Substitutions in a minibinder directed at sigma-70 region 4 from Coriobacteriales

The starting design was a 71-residue minibinder with two helices joined by an acidic stretch, and it could not be placed on the target with confidence. The target was region 4 of a Coriobacteriales sigma-70, a bacterial transcription initiation factor. No experimental measurements were involved: all structures and binding outcomes were computational predictions.

Target sequence: METGNSYATAIDLFEATREAARDAERIRRSLARMESREGVRPQSYDAHGRSGHRADQMRATDERMDYEERVRSRQSEDYALIDLCCDVIYGSGQTGSGGVCSMLGSQYADCLWWRFCAAATWPEVAEGCGMSERWCRDAVRVACDTIDAYGLDRMRDGLGLAEG

Starting binder sequence: DKEDLLQQLQDSIEAYKKQIKAIQKIEEELKNDGDDDDDDDIEQFQNLLDTFKRQQKILKKLQKKVQKERQ

Co-folded model of the target and the binder:
Amino acid sequence: METGNSYATAIDLFEATREAARDAERIRRSLARMESREGVRPQSYDAHGRSGHRADQMRATDERMDYEERVRSRQSEDYALIDLCCDVIYGSGQTGSGGVCSMLGSQYADCLWWRFCAAATWPEVAEGCGMSERWCRDAVRVACDTIDAYGLDRMRDGLGLAEG
Amino acid sequence: DKEDLLQQLQDSIEAYKKQIKAIQKIEEELKNDGDDDDDDDIEQFQNLLDTFKRQQKILKKLQKKVQKERQ
Repeated sequence: METGNSYATAIDLFEATREAARDAERIRRSLARMESREGVRPQSYDAHGRSGHRADQMRATDERMDYEERVRSRQSEDYALIDLCCDVIYGSGQTGSGGVCSMLGSQYADCLWWRFCAAATWPEVAEGCGMSERWCRDAVRVACDTIDAYGLDRMRDGLGLAEG
Repeated sequence: DKEDLLQQLQDSIEAYKKQIKAIQKIEEELKNDGDDDDDDDIEQFQNLLDTFKRQQKILKKLQKKVQKERQ
């Protein structure tokens, strides 16, 4: 039972998502570096051969596989949180509407995505949205307040807007 | 359940009221800044304000309709 729990506020969810995005990217880079080094590393041979070194090779491979399994599991949790956040921003698709994008407009949705899902700096958010940094900070505040007032489930699914 | 729907409508109407007030405060802060470069920012918040006012009006009309049907 992992990261599917509720958060106290929208900003808590979004800040956790930003950290998850940073963590997922760190994991991606770490795995890429390991694969590059592993692909060219020659095996050490002693004069006798395979049996003694094979046990050591299997042990080192097992330790690497254990590490990779742990970090890929954490990365999967990171992506799940990012997906939840994207559903709040753009809608879950169950009603054909919903999300911050439907309720507030695409500029607000894109601002949230740049800031929290892409883990961008404020200058990068502003450039991506085509608005000032001040607008972007205020837009995030407005969006979070709206989500808090309306409810995560209603925002994500859009049912409250469509039915009233 | 019409009672649950009416409660959801009331909650949503109050949420829009709070957000309209918050957006008006942000717009006032931008106008008091006196920076002409903020005109595009002010326009975007004004557009959002207009959208929220329209959505709140729709919800109030729906609330009245549901209340009338409940008697």

All substitutions were in the binder. Each mutant was made from, and compared with, the current lead, which at first was the starting design.

1. The predicted affinity conferred by p.Gln19Met and p.Leu62Val roughly equalled that of the current lead. Met19, in helix 1, lay against target Met103 and Thr146, a reasonable setting for a flexible nonpolar side chain, while Val62 in helix 2 made no persistent contact. The starting design offered no reliable contacts for comparison, and neither substitution was kept.

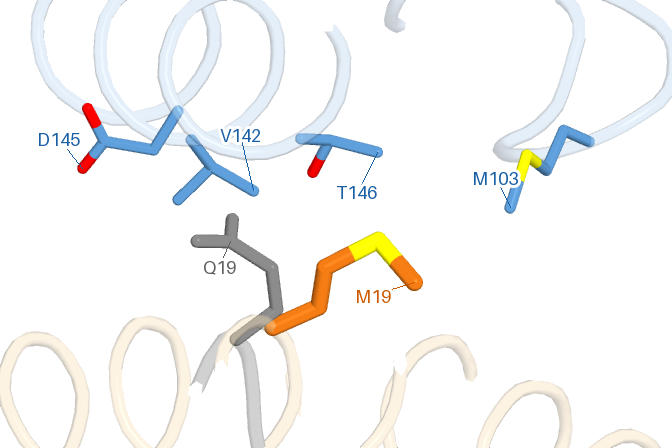
Close-up of p.Gln19Met with target Met103, Val142, Asp145 and Thr146; in close-ups the old side chain is gray, the new one orange and target residues blue. Only one of the repeated predictions is pictured each time, with dashes for its possible hydrogen bonds; some don't hold up in repeat predictions, and the text doesn't count them.

2. The mutant carrying p.Asp1Ser, p.Ile23Val and p.Gln44Ser was predicted to bind about as tightly as the current lead. Ser44, in helix 2, formed hydrogen bonds with target Gln107, Tyr108 and Trp135. Val23 in helix 1 only grazed target Val142, and the terminal Ser1 had no settled partner. The polar contacts brought no net benefit, and the lead was unchanged.

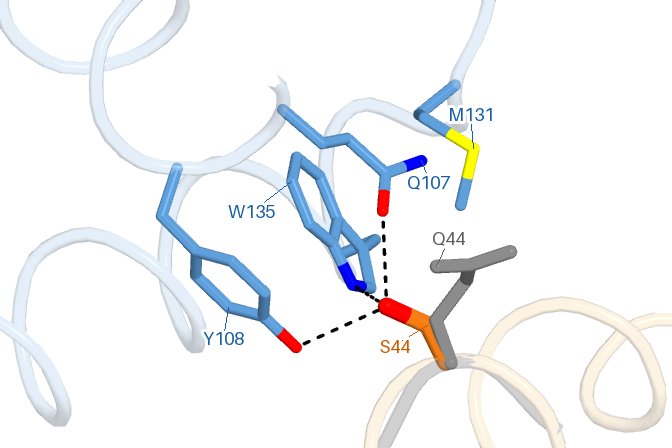
Close-up of p.Gln44Ser with target Gln107, Tyr108, Met131 and Trp135.

3. For p.Ile26Val, p.Asp41His and p.Phe52Ala, the computed call was worse. Position 26 in helix 1 and position 52 in helix 2 both gave up nonpolar bulk, and position 41 in helix 2 lost its negative charge. Neither mutant nor lead had a dependable pose, so contacts could not explain the decline. The set was discarded.

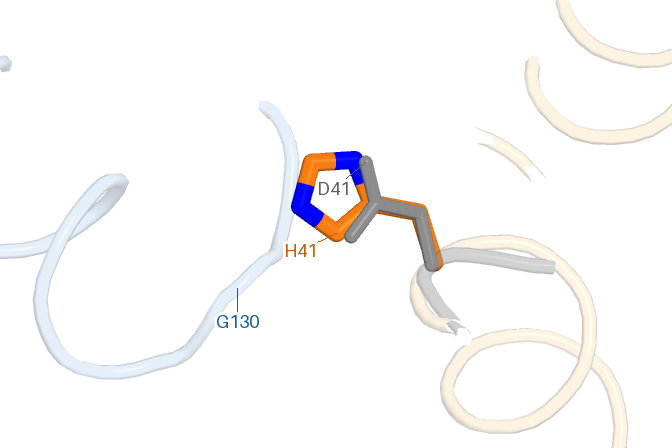
Close-up of p.Asp41His with target Gly130, the old binder laid onto the new pose.

4. Together, p.Ala15Met, p.Glu29Phe and p.Gln44Phe were a predicted loss for binding. They put large hydrophobic side chains at two sites in helix 1 and one in helix 2, yet the binder's placement remained uncertain. No structural cause could be assigned, and the starting design stayed in the lead.

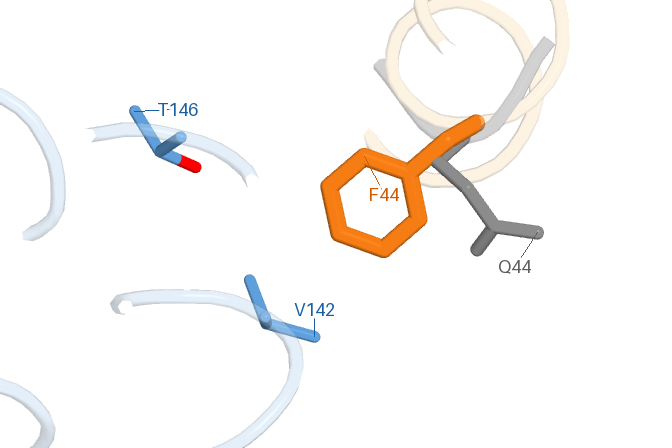
Close-up of p.Gln44Phe with target Val142 and Thr146, the old binder laid onto the new pose.

5. Introducing p.Ser12Leu, p.Gln19Ala and p.Thr51Lys raised the predicted affinity. Where the lead had lacked a defined interface, Leu12 in helix 1 now nestled against target Tyr150 and Leu159, and Ala19 rested on target Thr146. Lys51, in helix 2, hydrogen-bonded to the backbone of target Ser102 and Met103. Leucine plausibly supplied a hydrophobic anchor, alanine allowed the helices to approach closely, and lysine reached backbone carbonyls, although their contributions were not separated. This mutant became the current lead.

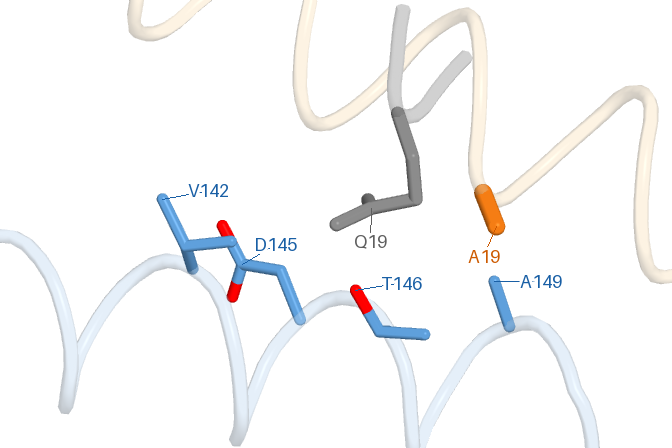
Close-up of p.Gln19Ala with target Val142, Asp145, Thr146 and Ala149.

6. The modelled affinity conferred by p.Leu5Met, p.Asp11Met and p.Asp33Asn trailed that of the current lead. The original residues, all in helix 1, had made only glancing contacts, with target Leu161, Arg154 and Arg134 respectively. The mutant could no longer be positioned reliably. Removing two acidic groups near target arginines may have weakened electrostatic attraction, though such light contacts were thin evidence. None of the three was retained.

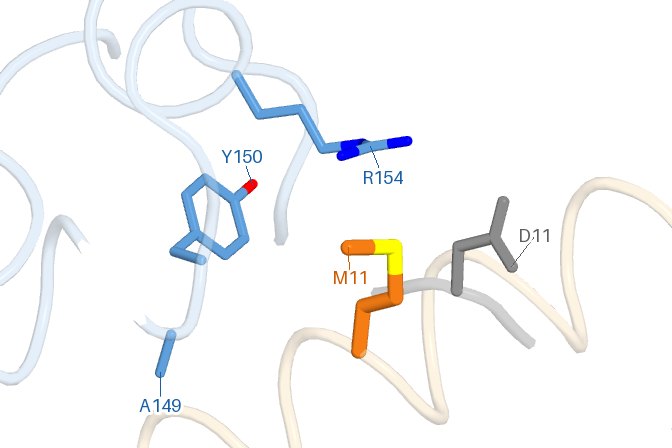
Close-up of p.Asp11Met with target Ala149, Tyr150 and Arg154.

7. The p.Asp11Thr, p.Phe45Ile and p.Leu62Phe mutant was expected to bind far less tightly than the current lead. Phe45, in helix 2, had sat among target Tyr108, Trp135, Asp138 and Val142, whereas Asp11 had only brushed target Arg154 and Leu62 had no regular contact. The mutant had no well-defined pose. Replacing a flat ring with a smaller, branched side chain in that largely aromatic site was the likeliest cause, but it was not tested alone. The lead stood.

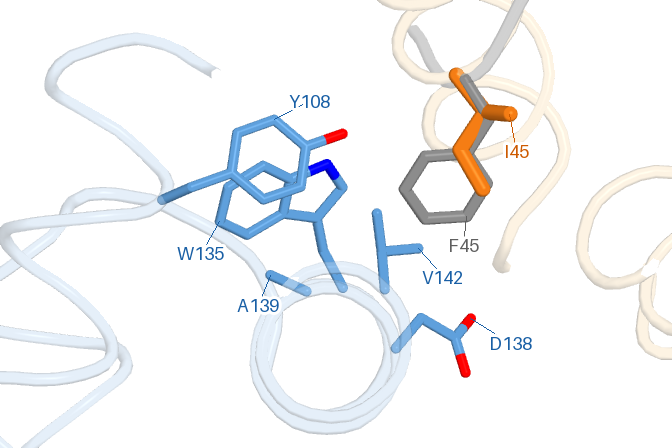
Close-up of p.Phe45Ile with target Tyr108, Trp135, Asp138, Ala139 and Val142.

8. For p.Ala22Ser with p.Asp41Asn, the computed call was far better. Ala22 in helix 1 had scarcely reached target Asp145, whereas Ser22 pressed against it and formed a hydrogen bond. Asp41 had rested on target Trp135 with its charge close to target Asp138; Asn41 kept the tryptophan contact without that like-charge pairing. Both changes appeared to suit an acidic stretch of the target, one by offering a donor and the other by relieving repulsion. Elsewhere, binder Leu30 gained contact with target Arg134, and binder Tyr16 lost contact with target Tyr150. The pair was carried forward.

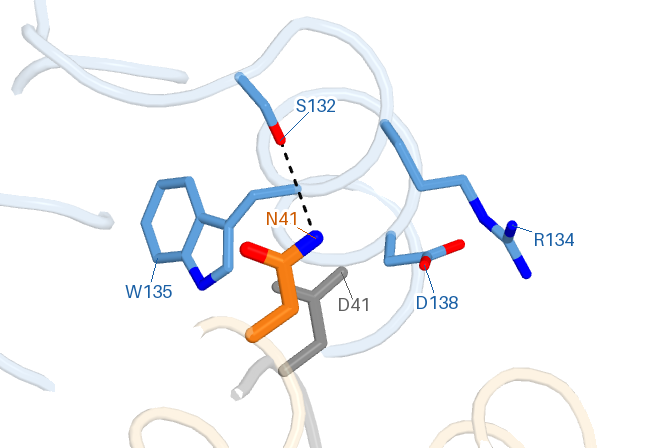
Close-up of p.Asp41Asn with target Ser132, Arg134, Trp135 and Asp138.

9. The combination of p.Ile23Ser, p.Leu48Tyr and p.Phe52Asn was a large predicted loss for binding. Ile23 had covered target Val142, and Phe52 had covered target Met103, Leu104 and Thr146; their small polar replacements made only marginal contacts. In helix 2, Tyr48 gave up the leucine's contact with target Leu104, kept that with Tyr108, and added Trp135 and a hydrogen bond to Gln107. Binder Ile26 and Phe45 also lost contact with target Val142 and Tyr108, respectively. The loss of hydrophobic packing probably outweighed the new polar contacts, which included a salt bridge from binder Asp11 to target Arg154. The mutant was set aside.

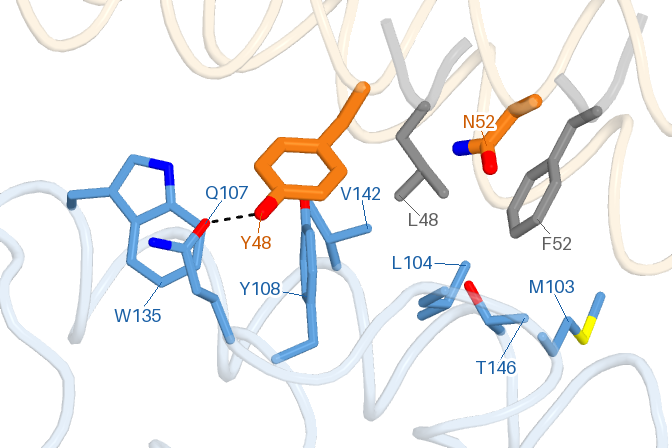
Close-up of p.Leu48Tyr and p.Phe52Asn with target Met103, Leu104, Gln107, Tyr108, Trp135, Val142 and Thr146.

10. Introducing p.Tyr16Trp and p.Lys25Gln into helix 1 sharply lowered the predicted affinity. Trp16 kept the tyrosine's contact with target Met103 and added target Tyr150, while Gln25 removed a positive charge near target Arg141 and found no partner of its own. Both changes looked favorable, so the contacts did not account for the result. Neither was adopted.

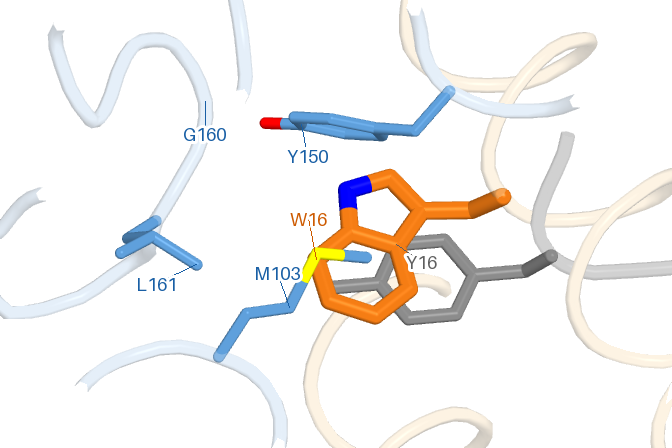
Close-up of p.Tyr16Trp with target Met103, Tyr150, Gly160 and Leu161.

11. The predicted affinity conferred by p.Leu59Tyr exceeded that of the current lead. Leu59, in helix 2, had made no lasting contact with the target, whereas the longer tyrosine just reached target Leu159 in a loop. As the only change, it could be credited with the gain. The ring may have extended the nonpolar edge of the interface, although so faint a contact was an incomplete explanation. Tyr59 entered the lead.

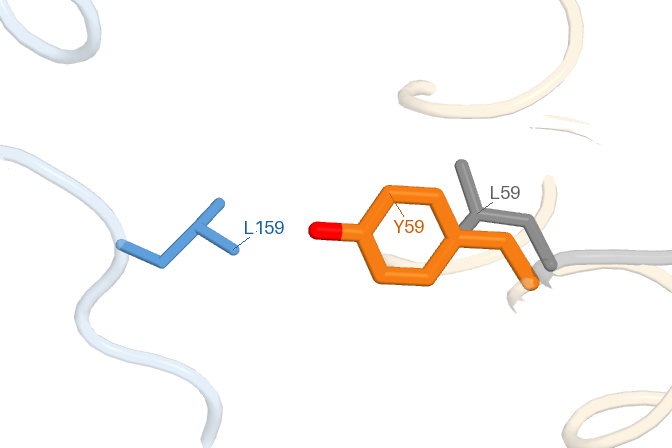
Close-up of p.Leu59Tyr with target Leu159.

12. The mutant with p.Gln8Leu, p.Asp11Glu, p.Lys18Ile and p.Lys21Ala, all in helix 1, was predicted to bind more tightly than the current lead. Gln8 had leaned on target Leu161, and Leu8 lay against target Arg154 instead. Glu11 formed a salt bridge with that arginine, which the shorter aspartate had only skimmed in the lead. Ile18 preserved the lysine's contact with target Ala149 using a wholly nonpolar side chain, and position 21 stayed clear of the target. Better engagement of Arg154 was a plausible source of the gain, but no substitution was isolated. All four were kept.

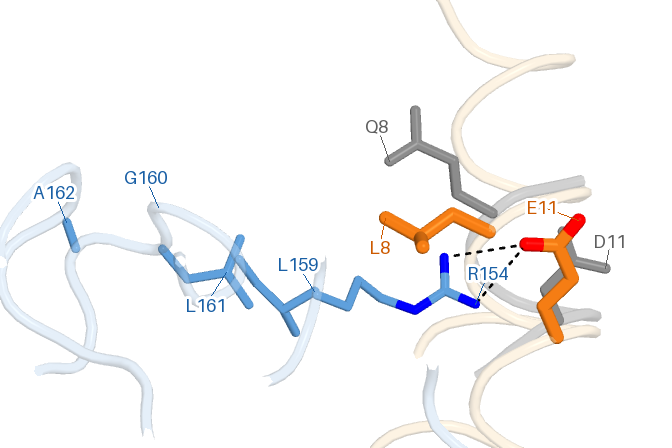
Close-up of p.Gln8Leu and p.Asp11Glu with target Arg154, Leu159, Gly160, Leu161 and Ala162.

13. For p.Ser22Arg with p.Phe45Trp, the computed call was far worse. Arg22 exchanged the serine's hydrogen bond to target Asp145 for a salt bridge and also touched target Val142. Trp45 met the same target residues as phenylalanine had. Along helix 1, however, binder Tyr16, Ala19 and Ile26 lost contact with target Tyr150, Thr146 and Arg141, respectively. This suggested that one or both of the bulkier side chains had displaced the helix, at a cost the salt bridge did not repay. The lead was retained.

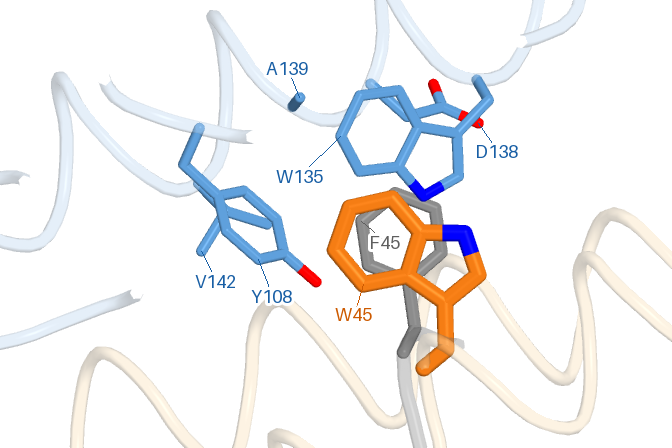
Close-up of p.Phe45Trp with target Tyr108, Trp135, Asp138, Ala139 and Val142.

14. Taken together, p.Ile18Leu, p.Ala19Asp and p.Ile26Gln were a severe predicted loss for binding. In the lead, Ile18 had rested on target Ala149, Ala19 on target Thr146, and Ile26 across target Asp138, Arg141 and Val142. The mutant yielded no trustworthy pose. A charge at the close-fitting position 19, near target Asp145, or a polar amide over Val142 seemed more likely to be responsible than the conservative change at position 18. All three were dropped.

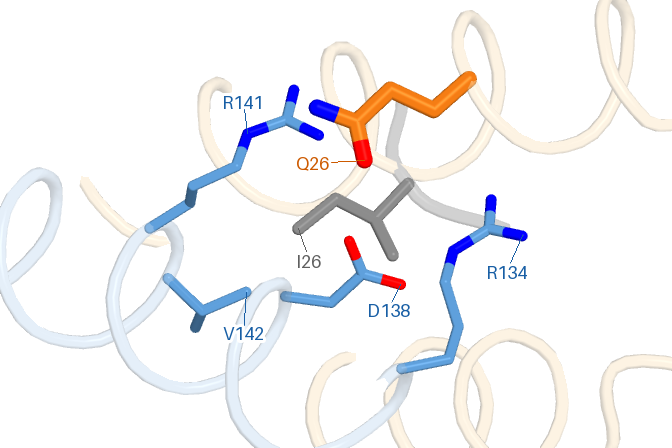
Close-up of p.Ile26Gln with target Arg134, Asp138, Arg141 and Val142, the mutant laid onto the earlier design's pose.

15. Introducing p.Ile23Val and p.Asp38Val left the predicted affinity about unchanged. Val23 still met target Val142, consistent with a site that accepted either branched nonpolar residue. Val38, in helix 2, gave up the aspartate's salt bridge to target Arg134, and binder Phe45 and Phe52 lost contact with target Val142 and Thr146, respectively. The salt bridge therefore appeared dispensable in this setting. With no advantage, the mutant did not replace the lead.

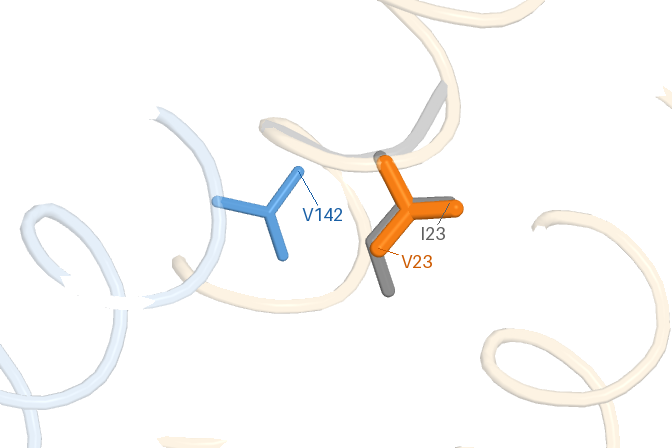
Close-up of p.Ile23Val with target Val142.

16. The modelled affinity conferred by p.Phe52Tyr and p.Tyr59Phe was on a par with that of the current lead. Tyr52 preserved the ring's contacts with target Met103, Leu104 and Thr146 and added a hydrogen bond to the threonine. Phe59 sat more fully on target Leu159 than tyrosine had. The aromatic rings seemed to matter more than the hydroxyl groups, although opposing effects could have cancelled. Neither change was kept.

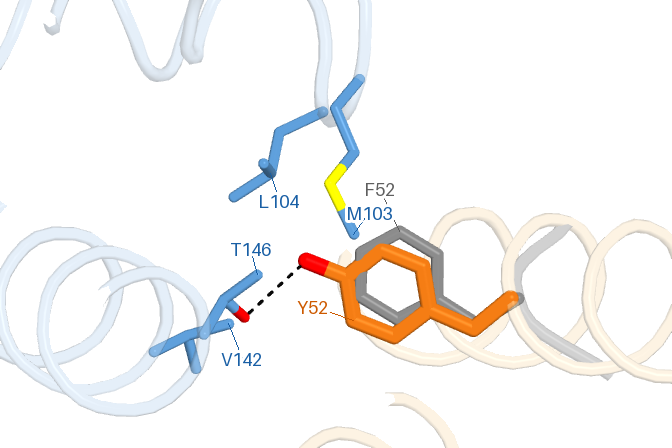
Close-up of p.Phe52Tyr with target Met103, Leu104, Val142 and Thr146.

The best design overall was mutant 12, which also carried the substitutions of mutants 5, 8 and 11. It was predicted to bind far better than the starting design, with a confidently modelled interface.

Final binder sequence: DKEDLLQLLQELIEAYKIAIASIQKIEEELKNDGDDDDDDNIEQFQNLLDKFKRQQKIYKKLQKKVQKERQ

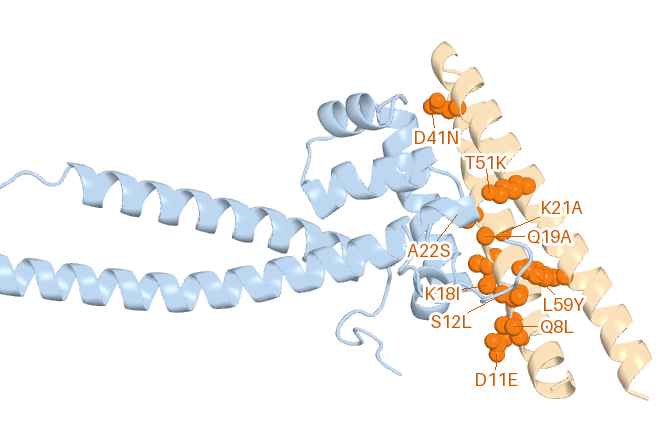
The whole final complex, with the target pale blue, the binder pale orange and side chains that differ from the start shown as orange spheres.

Since most substitutions were tested in groups, the preferences of individual positions remained inferences. The predictions favored a binder whose first helix ran along the target from Arg154 to Arg134. On that helix they favored nonpolar Leu12 against target Tyr150 and Leu159, Tyr16 against Met103 and Tyr150, and branched nonpolar residues at 23 and 26 over Val142. Between these, small side chains suited the close approach: Ala15 at target Ala149 and Tyr150, Ala19 at Thr146, and Ser22 as a hydrogen-bond donor to Asp145. Acidic Glu11, Glu29 and Asp33 paired with target Arg154, Arg141 and Arg134, respectively.

On the second helix, the predictions favored Phe45 in the site lined by target Tyr108, Trp135 and Val142, Leu48 on Leu104 and Tyr108, and phenylalanine or tyrosine at 52 over Met103, Leu104 and Thr146. They also favored neutral Asn41 near target Asp138, Lys51 reaching the backbone of target Met103, and an aromatic ring at 59 near target Leu159. They argued against small polar residues at 23 and 52, a charge at 19, a polar residue at 26, extra bulk at 16 or 22, and either isoleucine or tryptophan at 45. In these models, a new hydrogen bond or salt bridge did not make up for disturbed hydrophobic packing.